Nanobody mutations against an arsenic resistance operon repressor

The surface this nanobody covers on its target, a bacterial arsenic resistance operon repressor, is largely hydrophobic. Helices supply leucine, phenylalanine, valine and methionine side chains, while neighboring loops add prolines and some polar groups.

Target sequence: MKLELFEKPMCCPTGICGPSVDETLVKLQENIKILQEKYSDLKVERYQPQTHGLQFMAAKDVSQFVKEEKMKALPITKVNGVIIKKGEYPTLEEIEEALRSE

Starting binder: EVQLVESGGGVVQPGRSLRLSCAASGFTISKYWMHWVRQAPGKGLEWIGNIAPSGGTNYNPSLKSLVTISRDDSTNTLYLQMNSLRAEDTAIYYCARMSFDEETGDLNFFDSWGKGTLVTVSS

Here is the predicted structure of the unmutated complex.
């Protein structure tokens, strides 16, 4: 099982890197921890353009949305190679539903 | 015209070091994220690392101890220093430019590439 997050450029791998904390990113990190504890086979990959440009280019569907919608297309979430959310992070329930459908 | 030209490749013995160069023209390299990428025979592209406009570097964790990226702004040239070369380092090595613009929202993954320089590590 694989969860892939294609994210906007950030100052650090988690995006939690200053006195101003984005609650969305904190919740994402909490949800990832919950998912990894619940699904021991789950691989989570977080891709940022400045360090993972090849992953963006290889994902033709992702790169096409970025070309069309620019940075507004991000974040894009894939579960087992299928896009489940664009423009915002999915909820924990949305990720779990996608995992069960696979 | 934006142009990137890699050089310094060739045949080299295992355990040796090699420095590759990437001469840039048509733009100022210190204003862009500049990357090194390689492709071994029959394999996909592998990201080696980059240098930010600020001068900060990031590396592929699997290669971090073996490579160093630097830039000479006065000659508009990007460098890749490779040490302790192994047979698996045989590849075509490319430099690439990346740009993103927070004001317009444009994000261009590797919008310019060189033609590559071949490094063969062989005894």
């Amino acid at each position: 099982m694989k969860l892939e997050l294609f994210e906007k450029p950030m100052c650090c791998p988690t995006g939690i890197c200053g006195p101003s904390v984005d609650e969305t990113l904190v919740k994402l990190q909490e949800n990832i921890k919950i998912l990894q504890e619940k699904y021991s086979d789950l691989k989570v990959e977080r891709y940022q353009p400045q360090t993972h440009g090849l992953q963006f280019m290889a994902a033709k569907d992702v790169s096409q949305f970025v070309k069309e919608e620019k940075m507004k297309a991000l974040p894009i979430t894939k579960v087992n190679g299928v896009i489940i959310k664009k423009g915002e992070y999915p909820t924990l329930e949305e990720i779990e539903e996608a995992l069960r459908s696979e | 015209e934006v142009q990137l030209v890699e050089s310094g490749g060739g045949v080299v013995q295992p355990g040796r070091s090699l420095r590759l160069s990437c001469a840039a023209s048509g733009f100022t390299i210190s204003k862009y994220w500049m990357h090194w990428v390689r492709q071994a025979p029959g394999k996909g592209l592998e990201w080696i690392g980059n240098i930010a406009p600020s001068g900060g570097t990031n590396y592929n964790p699997s290669l971090k101890s073996l490579v160093t990226i630097s830039r000479d702004d006065s000659t508009n040239t990007l460098y890749l220093q490779m040490n302790s070369l192994r047979a698996e380092d045989t590849a075509i090595y490319y430099c690439a430019r990346m740009s993103f613009d927070e004001e317009t929202g444009d994000l261009n993954f590797f919008d310019s590439w060189g033609k590559g320089t071949l490094v063969t590590v062989s005894s």

All structures and binding effects here are computed, and experiments might show otherwise. Numbering runs sequentially along each chain, and CDR1, CDR2 and CDR3 are the binder's variable loops. Each mutant is built from and compared with the incumbent, the best design so far, and its mutations carry forward only if it takes that place.

1. What happens when CDR3 takes phenylalanine 100 to alanine, glutamate 102 to tyrosine and phenylalanine 109 to leucine? Phe100 rests on target Pro9 and Met71, Glu102 has no steady partner, and Phe109 meets target Pro49, Phe56, Met57 and Val66. Prediction: Computed binding goes down, and no reliable pose emerges. Removing both phenyl rings may cost hydrophobic contact, though no mutation is isolated.

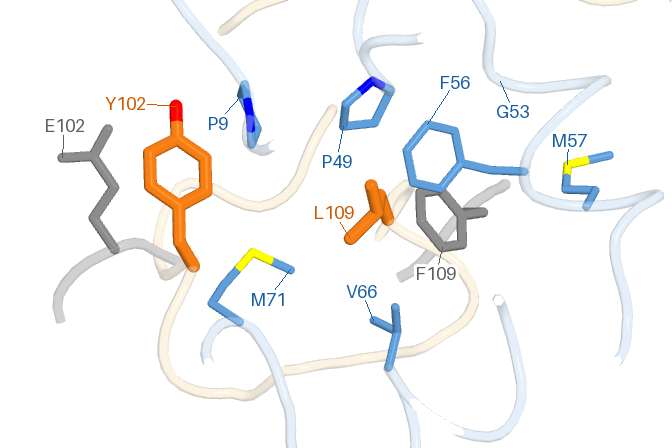
Phenylalanine 109 to leucine and glutamate 102 to tyrosine, with old side chains gray, new ones orange and target residues, including Pro9 and Phe56, blue. Dashes in these pictures mark polar contacts in a single prediction; only those that persist from model to model count as bonds in the text.

2. What follows from histidine 35 to arginine in CDR1 and phenylalanine 110 to leucine in CDR3? His35 grazes target Gln50, while Phe110 covers target Gly53, Leu54 and Met57. Prediction: The mutant underperforms in silico, and its placement is uncertain. Either the long, charged arginine or reduced coverage of the helix could be responsible.

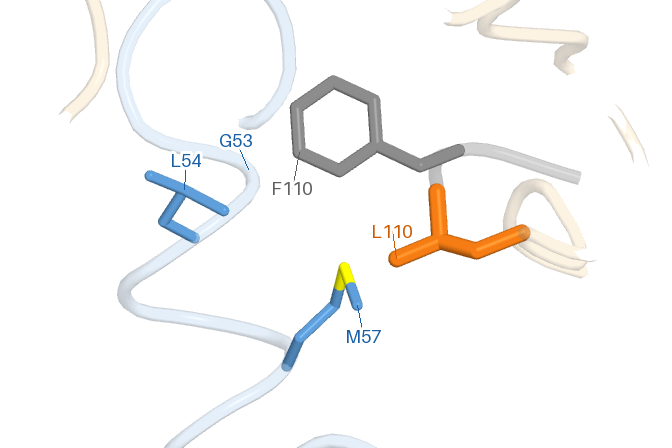
Phenylalanine 110 to leucine, overlaid on the earlier pose beside target Gly53, Leu54 and Met57.

3. How does phenylalanine 100 to isoleucine fare? The ring lies against target Pro9 and Met71. Prediction: A large predicted gain makes this the incumbent. Ile100 contacts target Gln50 instead, suggesting that a compact, branched side chain fits better beside that loop.

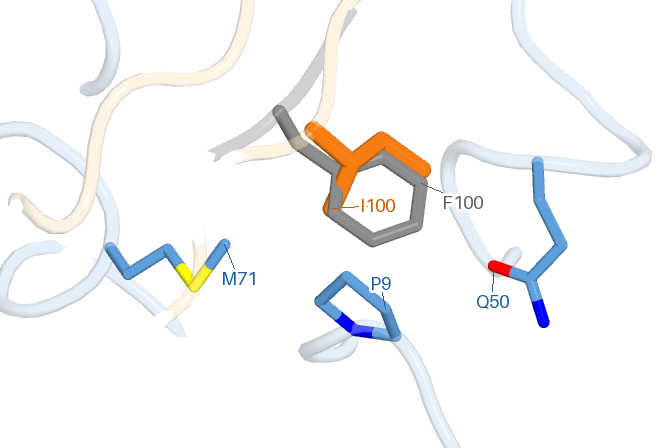
Phenylalanine 100 to isoleucine, with target Pro9, Gln50 and Met71.

4. What does phenylalanine 109 to histidine do? Phe109 sits among target Pro49, Phe56, Met57 and Val66. Prediction: Computed binding goes down sharply, leaving no dependable pose. These nonpolar neighbors probably offer little compensation for burying histidine's polar nitrogens.

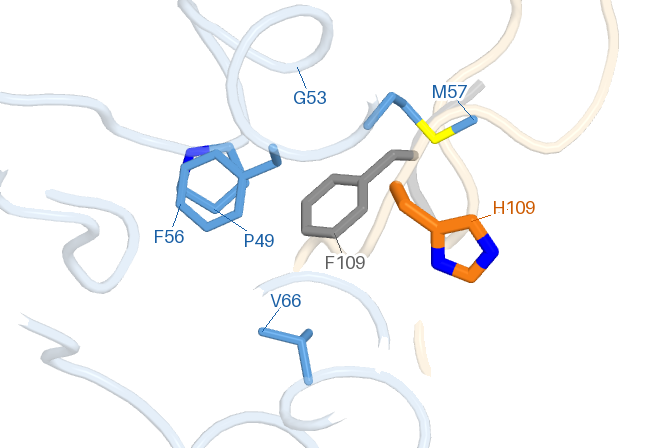
Phenylalanine 109 to histidine, among target Pro49, Phe56, Met57 and Val66.

5. What if CDR3 combines isoleucine 100 to phenylalanine, asparagine 108 to histidine and phenylalanine 109 to leucine? Ile100 meets target Gln50, Asn108 lacks a steady contact, and Phe109 occupies the patch around target Phe56. Prediction: The mutant outperforms the incumbent in silico and replaces it. Phe100 reaches target Pro9, Gln50 and Met71, His108 brushes target Lys70, and Leu109 keeps target Pro49 and Phe56. Binder His35 and Met98 gain contact with target Gln50, and binder Trp113 with target Met57, while binder Asp106 loses its packing and salt bridge with target Lys70. The added packing may outweigh that loss, but no single mutation can be credited.

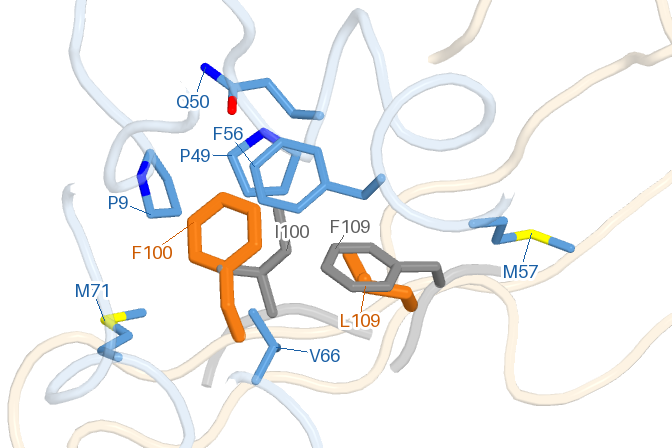
Phenylalanine 109 to leucine and isoleucine 100 to phenylalanine, with target Pro9, Pro49, Gln50 and Phe56.

6. How do aspartate 101 to arginine and leucine 107 to tryptophan, both in CDR3, affect binding? Asp101 skims target Met71, and Leu107 nestles among target Pro49, Val66 and Met71. Prediction: This is expected to be a much weaker binder, and its pose is unresolved. Tryptophan may overfill the leucine's space, although the charge reversal could contribute.

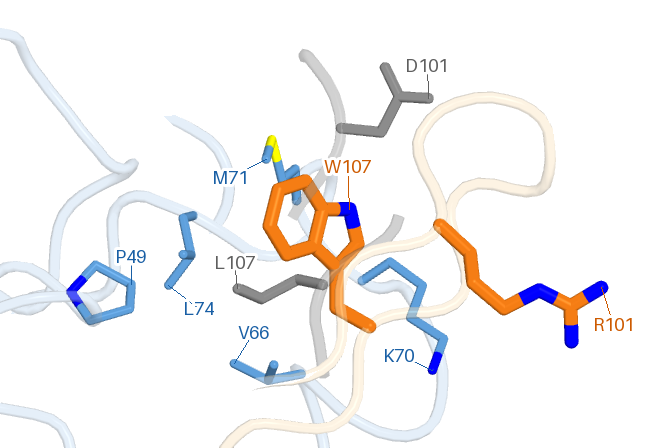
Leucine 107 to tryptophan and aspartate 101 to arginine, overlaid on the earlier pose near target Pro49, Val66 and Met71.

7. What about phenylalanine 100 to alanine alone? Phe100 now spans target Pro9, Gln50 and Met71. Prediction: Predicted binding is weaker. Ala100 only grazes target Pro9 and Met71, so a methyl group seems too short to fill this space.

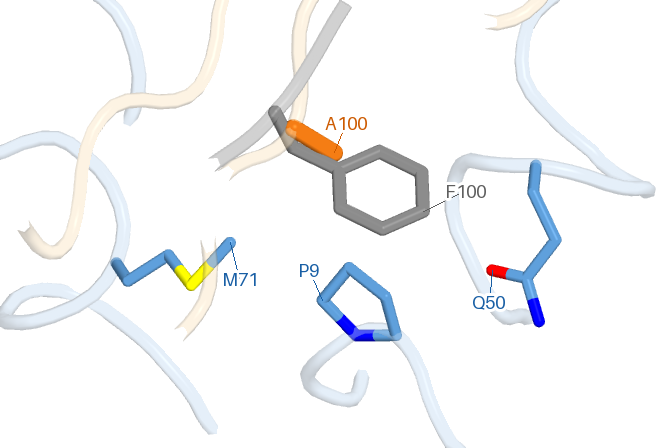
Phenylalanine 100 to alanine, beside target Pro9, Gln50 and Met71.

8. Where does leucine 109 to tyrosine lead? Leu109 leans on target Pro49 and Phe56. Prediction: There is a large predicted loss, with no trustworthy pose. Since phenylalanine fits here in earlier designs, the hydroxyl's polarity or added length is a likelier cause than the ring.

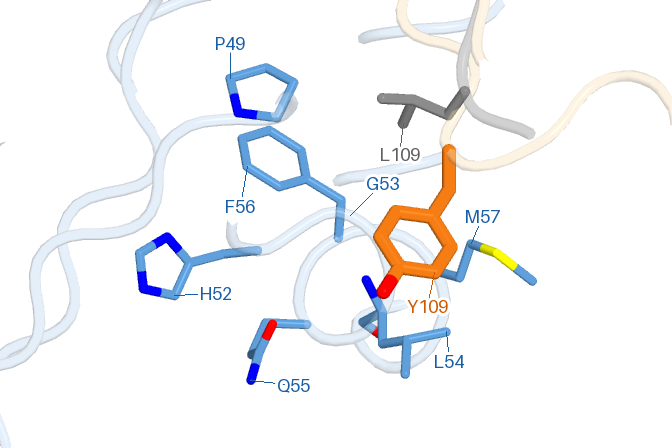
Leucine 109 to tyrosine, overlaid on the earlier pose by target Pro49, Phe56 and Met57.

9. How does leucine 107 to phenylalanine compare? Leu107 contacts target Pro49, Val66 and Met71. Prediction: The mutant greatly underperforms in silico and cannot be placed reliably. Both side chains are hydrophobic, which points to size or shape as the problem.

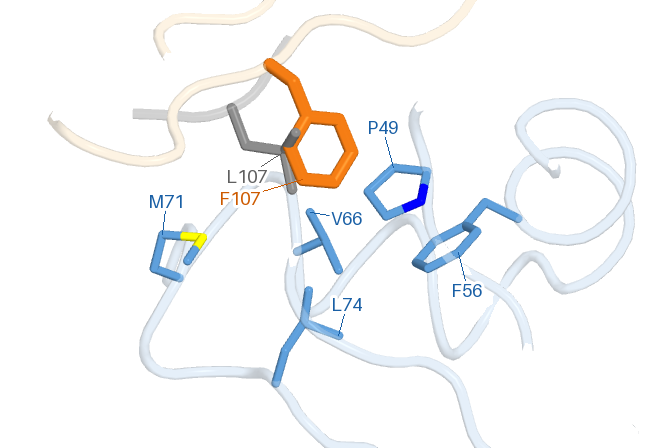
Leucine 107 to phenylalanine, among target Pro49, Val66 and Met71.

10. What comes of aspartate 106 to asparagine with leucine 107 to aspartate? Asp106 lightly meets target Lys70 and Met71, while Leu107 lies against target Pro49, Val66 and Met71. Prediction: Computed binding goes far down, and the pose is uncertain. Burying a carboxylate among nonpolar groups is the likely cost, though the mutations are not separated.

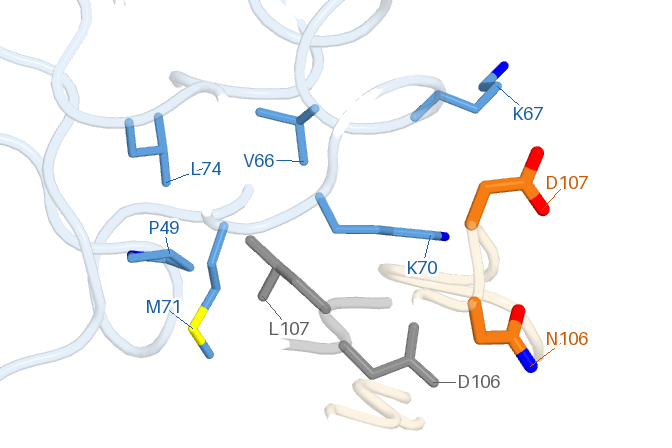
Leucine 107 to aspartate and aspartate 106 to asparagine, overlaid on the earlier pose near target Val66, Lys70 and Met71.

11. What is the effect of aspartate 101 to glutamate with phenylalanine 110 to leucine? Asp101 brushes target Met71, and Phe110 lies over target Gly53, Leu54 and Met57. Prediction: The result is a predicted loss. Glu101 keeps the same faint contact, while Leu110 gives up target Leu54, which binder Trp113 picks up. Leucine probably covers this helix less well than a broad ring.

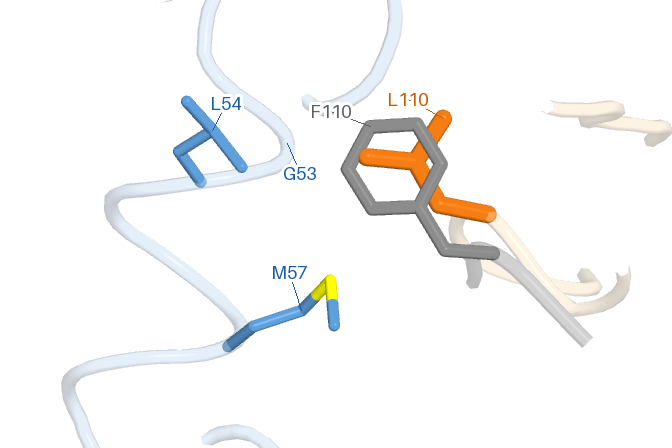
Phenylalanine 110 to leucine, with target Gly53, Leu54 and Met57.

12. What if asparagine 58 to threonine in CDR2 joins phenylalanine 100 to glutamate and glutamate 102 to phenylalanine? Asn58 contacts target Thr51, Phe100 covers target Pro9, Gln50 and Met71, and Glu102 skims target Pro9 and Met71. Prediction: Predicted binding is much weaker, without a dependable pose. A charge at the hydrophobic contact of position 100 is one plausible cause.

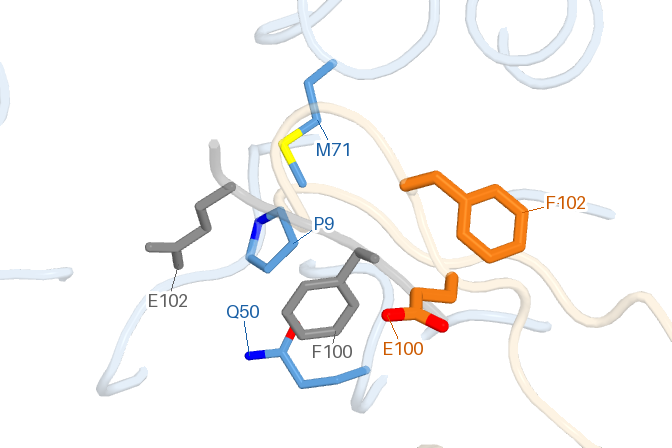
Phenylalanine 100 to glutamate and glutamate 102 to phenylalanine, overlaid on the earlier pose beside target Pro9, Gln50 and Met71.

13. How do methionine 98 to isoleucine and glycine 105 to valine fare in CDR3? Met98 touches target Pro49 and Gln50, and Gly105 shares a backbone hydrogen bond with target Met71. Prediction: A far weaker binder is expected, with its placement unresolved. Valine may distort the backbone that makes this bond, or isoleucine may fit less well than flexible methionine.

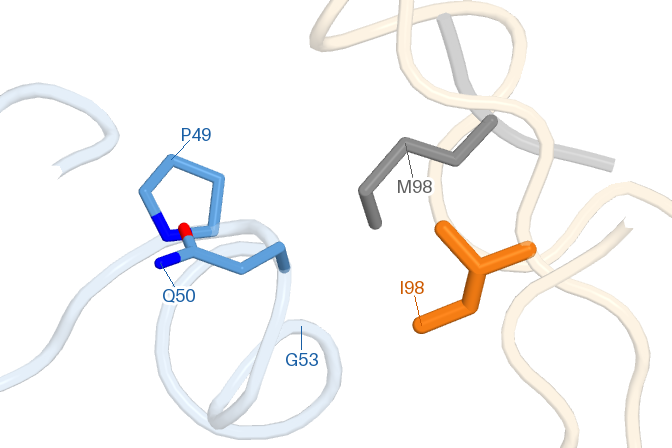
Methionine 98 to isoleucine, near target Pro49, Gln50 and Gly53.

14. What does leucine 107 to tyrosine bring? The leucine sits between target Pro49, Val66 and Met71. Prediction: Computed binding goes down steeply, and no clear pose results. As with phenylalanine, a rigid ring appears too bulky here.

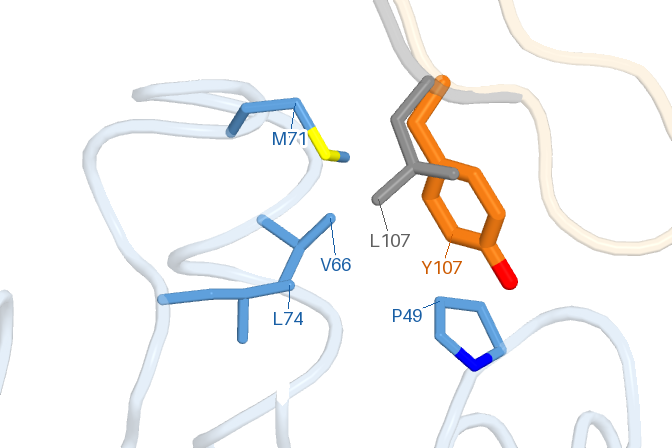
Leucine 107 to tyrosine, with target Pro49, Val66, Met71 and Leu74.

15. What happens with phenylalanine 100 to isoleucine plus glutamate 102 to tyrosine? Phe100 meets target Pro9, Gln50 and Met71, while Glu102 just reaches target Pro9 and Met71. Prediction: Predicted binding is stronger, and this mutant becomes the incumbent. Ile100 rests on target Pro9 and Gln50, and Tyr102 on target Pro9, although binder Met98 loses target Gln50. Aromatic rings pair well with proline, so tyrosine may help, but isoleucine could account for the gain.

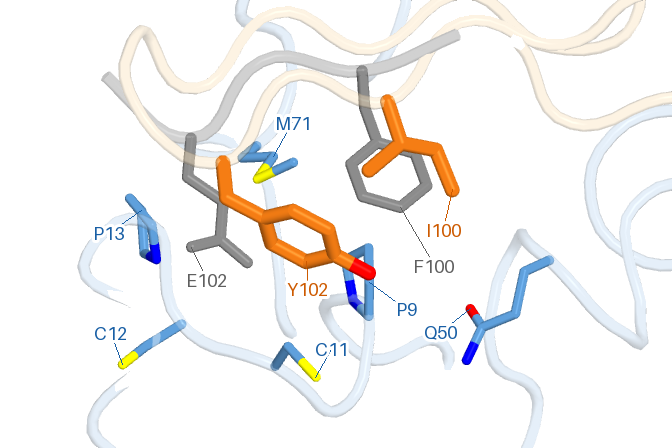
Phenylalanine 100 to isoleucine and glutamate 102 to tyrosine, beside target Pro9, Gln50 and Met71.

16. What follows from tryptophan 33 to tyrosine in CDR1, isoleucine 100 to phenylalanine and histidine 108 to isoleucine? Trp33 contacts target Gln50, Ile100 meets target Pro9 and Gln50, and His108 now hydrogen bonds to target Lys70. Prediction: The combination underperforms in silico. Tyr33 keeps target Gln50, Phe100 trades it for target Met71, and Ile108 has no steady partner. Binder Tyr102 gains target Met71 and a hydrogen bond to the target Pro9 backbone, and binder Asp106 regains target Lys70. These additions apparently fail to offset the smaller ring, altered fit or lost histidine bond.

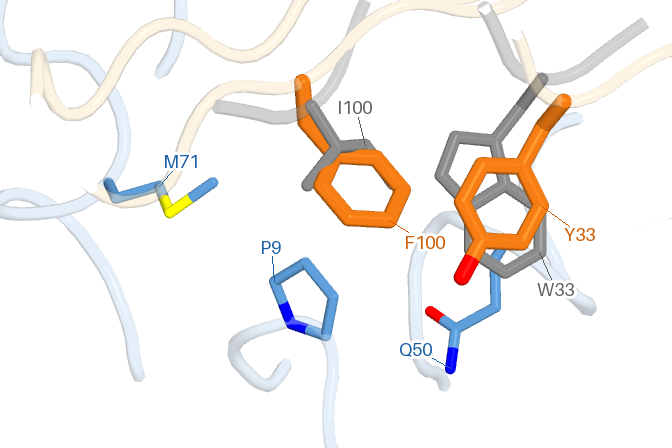
Isoleucine 100 to phenylalanine and tryptophan 33 to tyrosine, with target Pro9, Gln50 and Met71.

17. How does isoleucine 100 to alanine compare? Ile100 lies against target Pro9 and Gln50. Prediction: The predicted loss is large. Ala100 merely brushes target Pro9 and Met71, probably leaving a gap even though binder Met98 regains target Gln50.

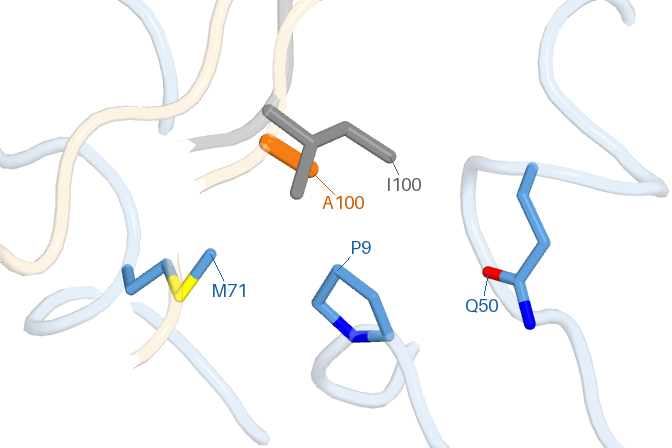
Isoleucine 100 to alanine, near target Pro9, Gln50 and Met71.

The best design overall is mutant 15, which has a confidently modelled interface and is expected to bind far more strongly than the start. It carries phenylalanine 100 to isoleucine, glutamate 102 to tyrosine, asparagine 108 to histidine and phenylalanine 109 to leucine.

Final binder: EVQLVESGGGVVQPGRSLRLSCAASGFTISKYWMHWVRQAPGKGLEWIGNIAPSGGTNYNPSLKSLVTISRDDSTNTLYLQMNSLRAEDTAIYYCARMSIDYETGDLHLFDSWGKGTLVTVSS

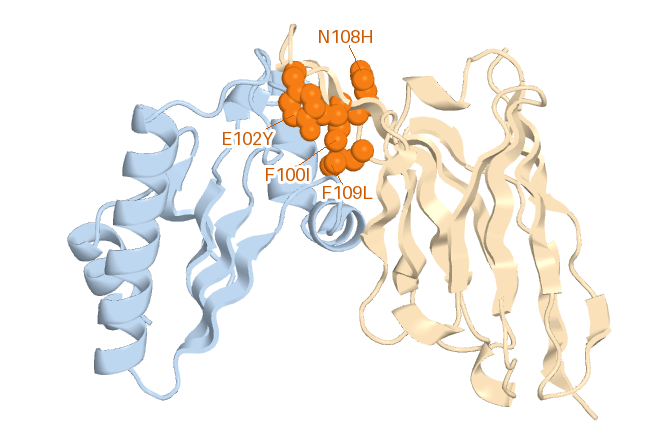
The final complex, with the target pale blue, the binder pale orange and side chains that differ from the start as orange spheres.

Against this target, the predictions favor a closely fitted hydrophobic CDR3. They prefer leucine at 107 against target Pro49, Val66 and Met71, leucine or phenylalanine at 109 beside target Phe56, and isoleucine at 100 by target Pro9 and Gln50. Support for binder Phe110 over target Leu54, Tyr102 on target Pro9 and His108 at target Lys70 comes only from combined mutations, as does the case for keeping binder Met98 and Gly105. Around this core, binder Trp33, His35 and Asn50 engage target Gln50, while binder Leu45, Trp47 and Asn58 together cover target Thr51 and Leu54. The predictions argue against aromatic rings at 107, polar rings at 109, alanine at 100 and, less certainly, negative charge at 100 or 107.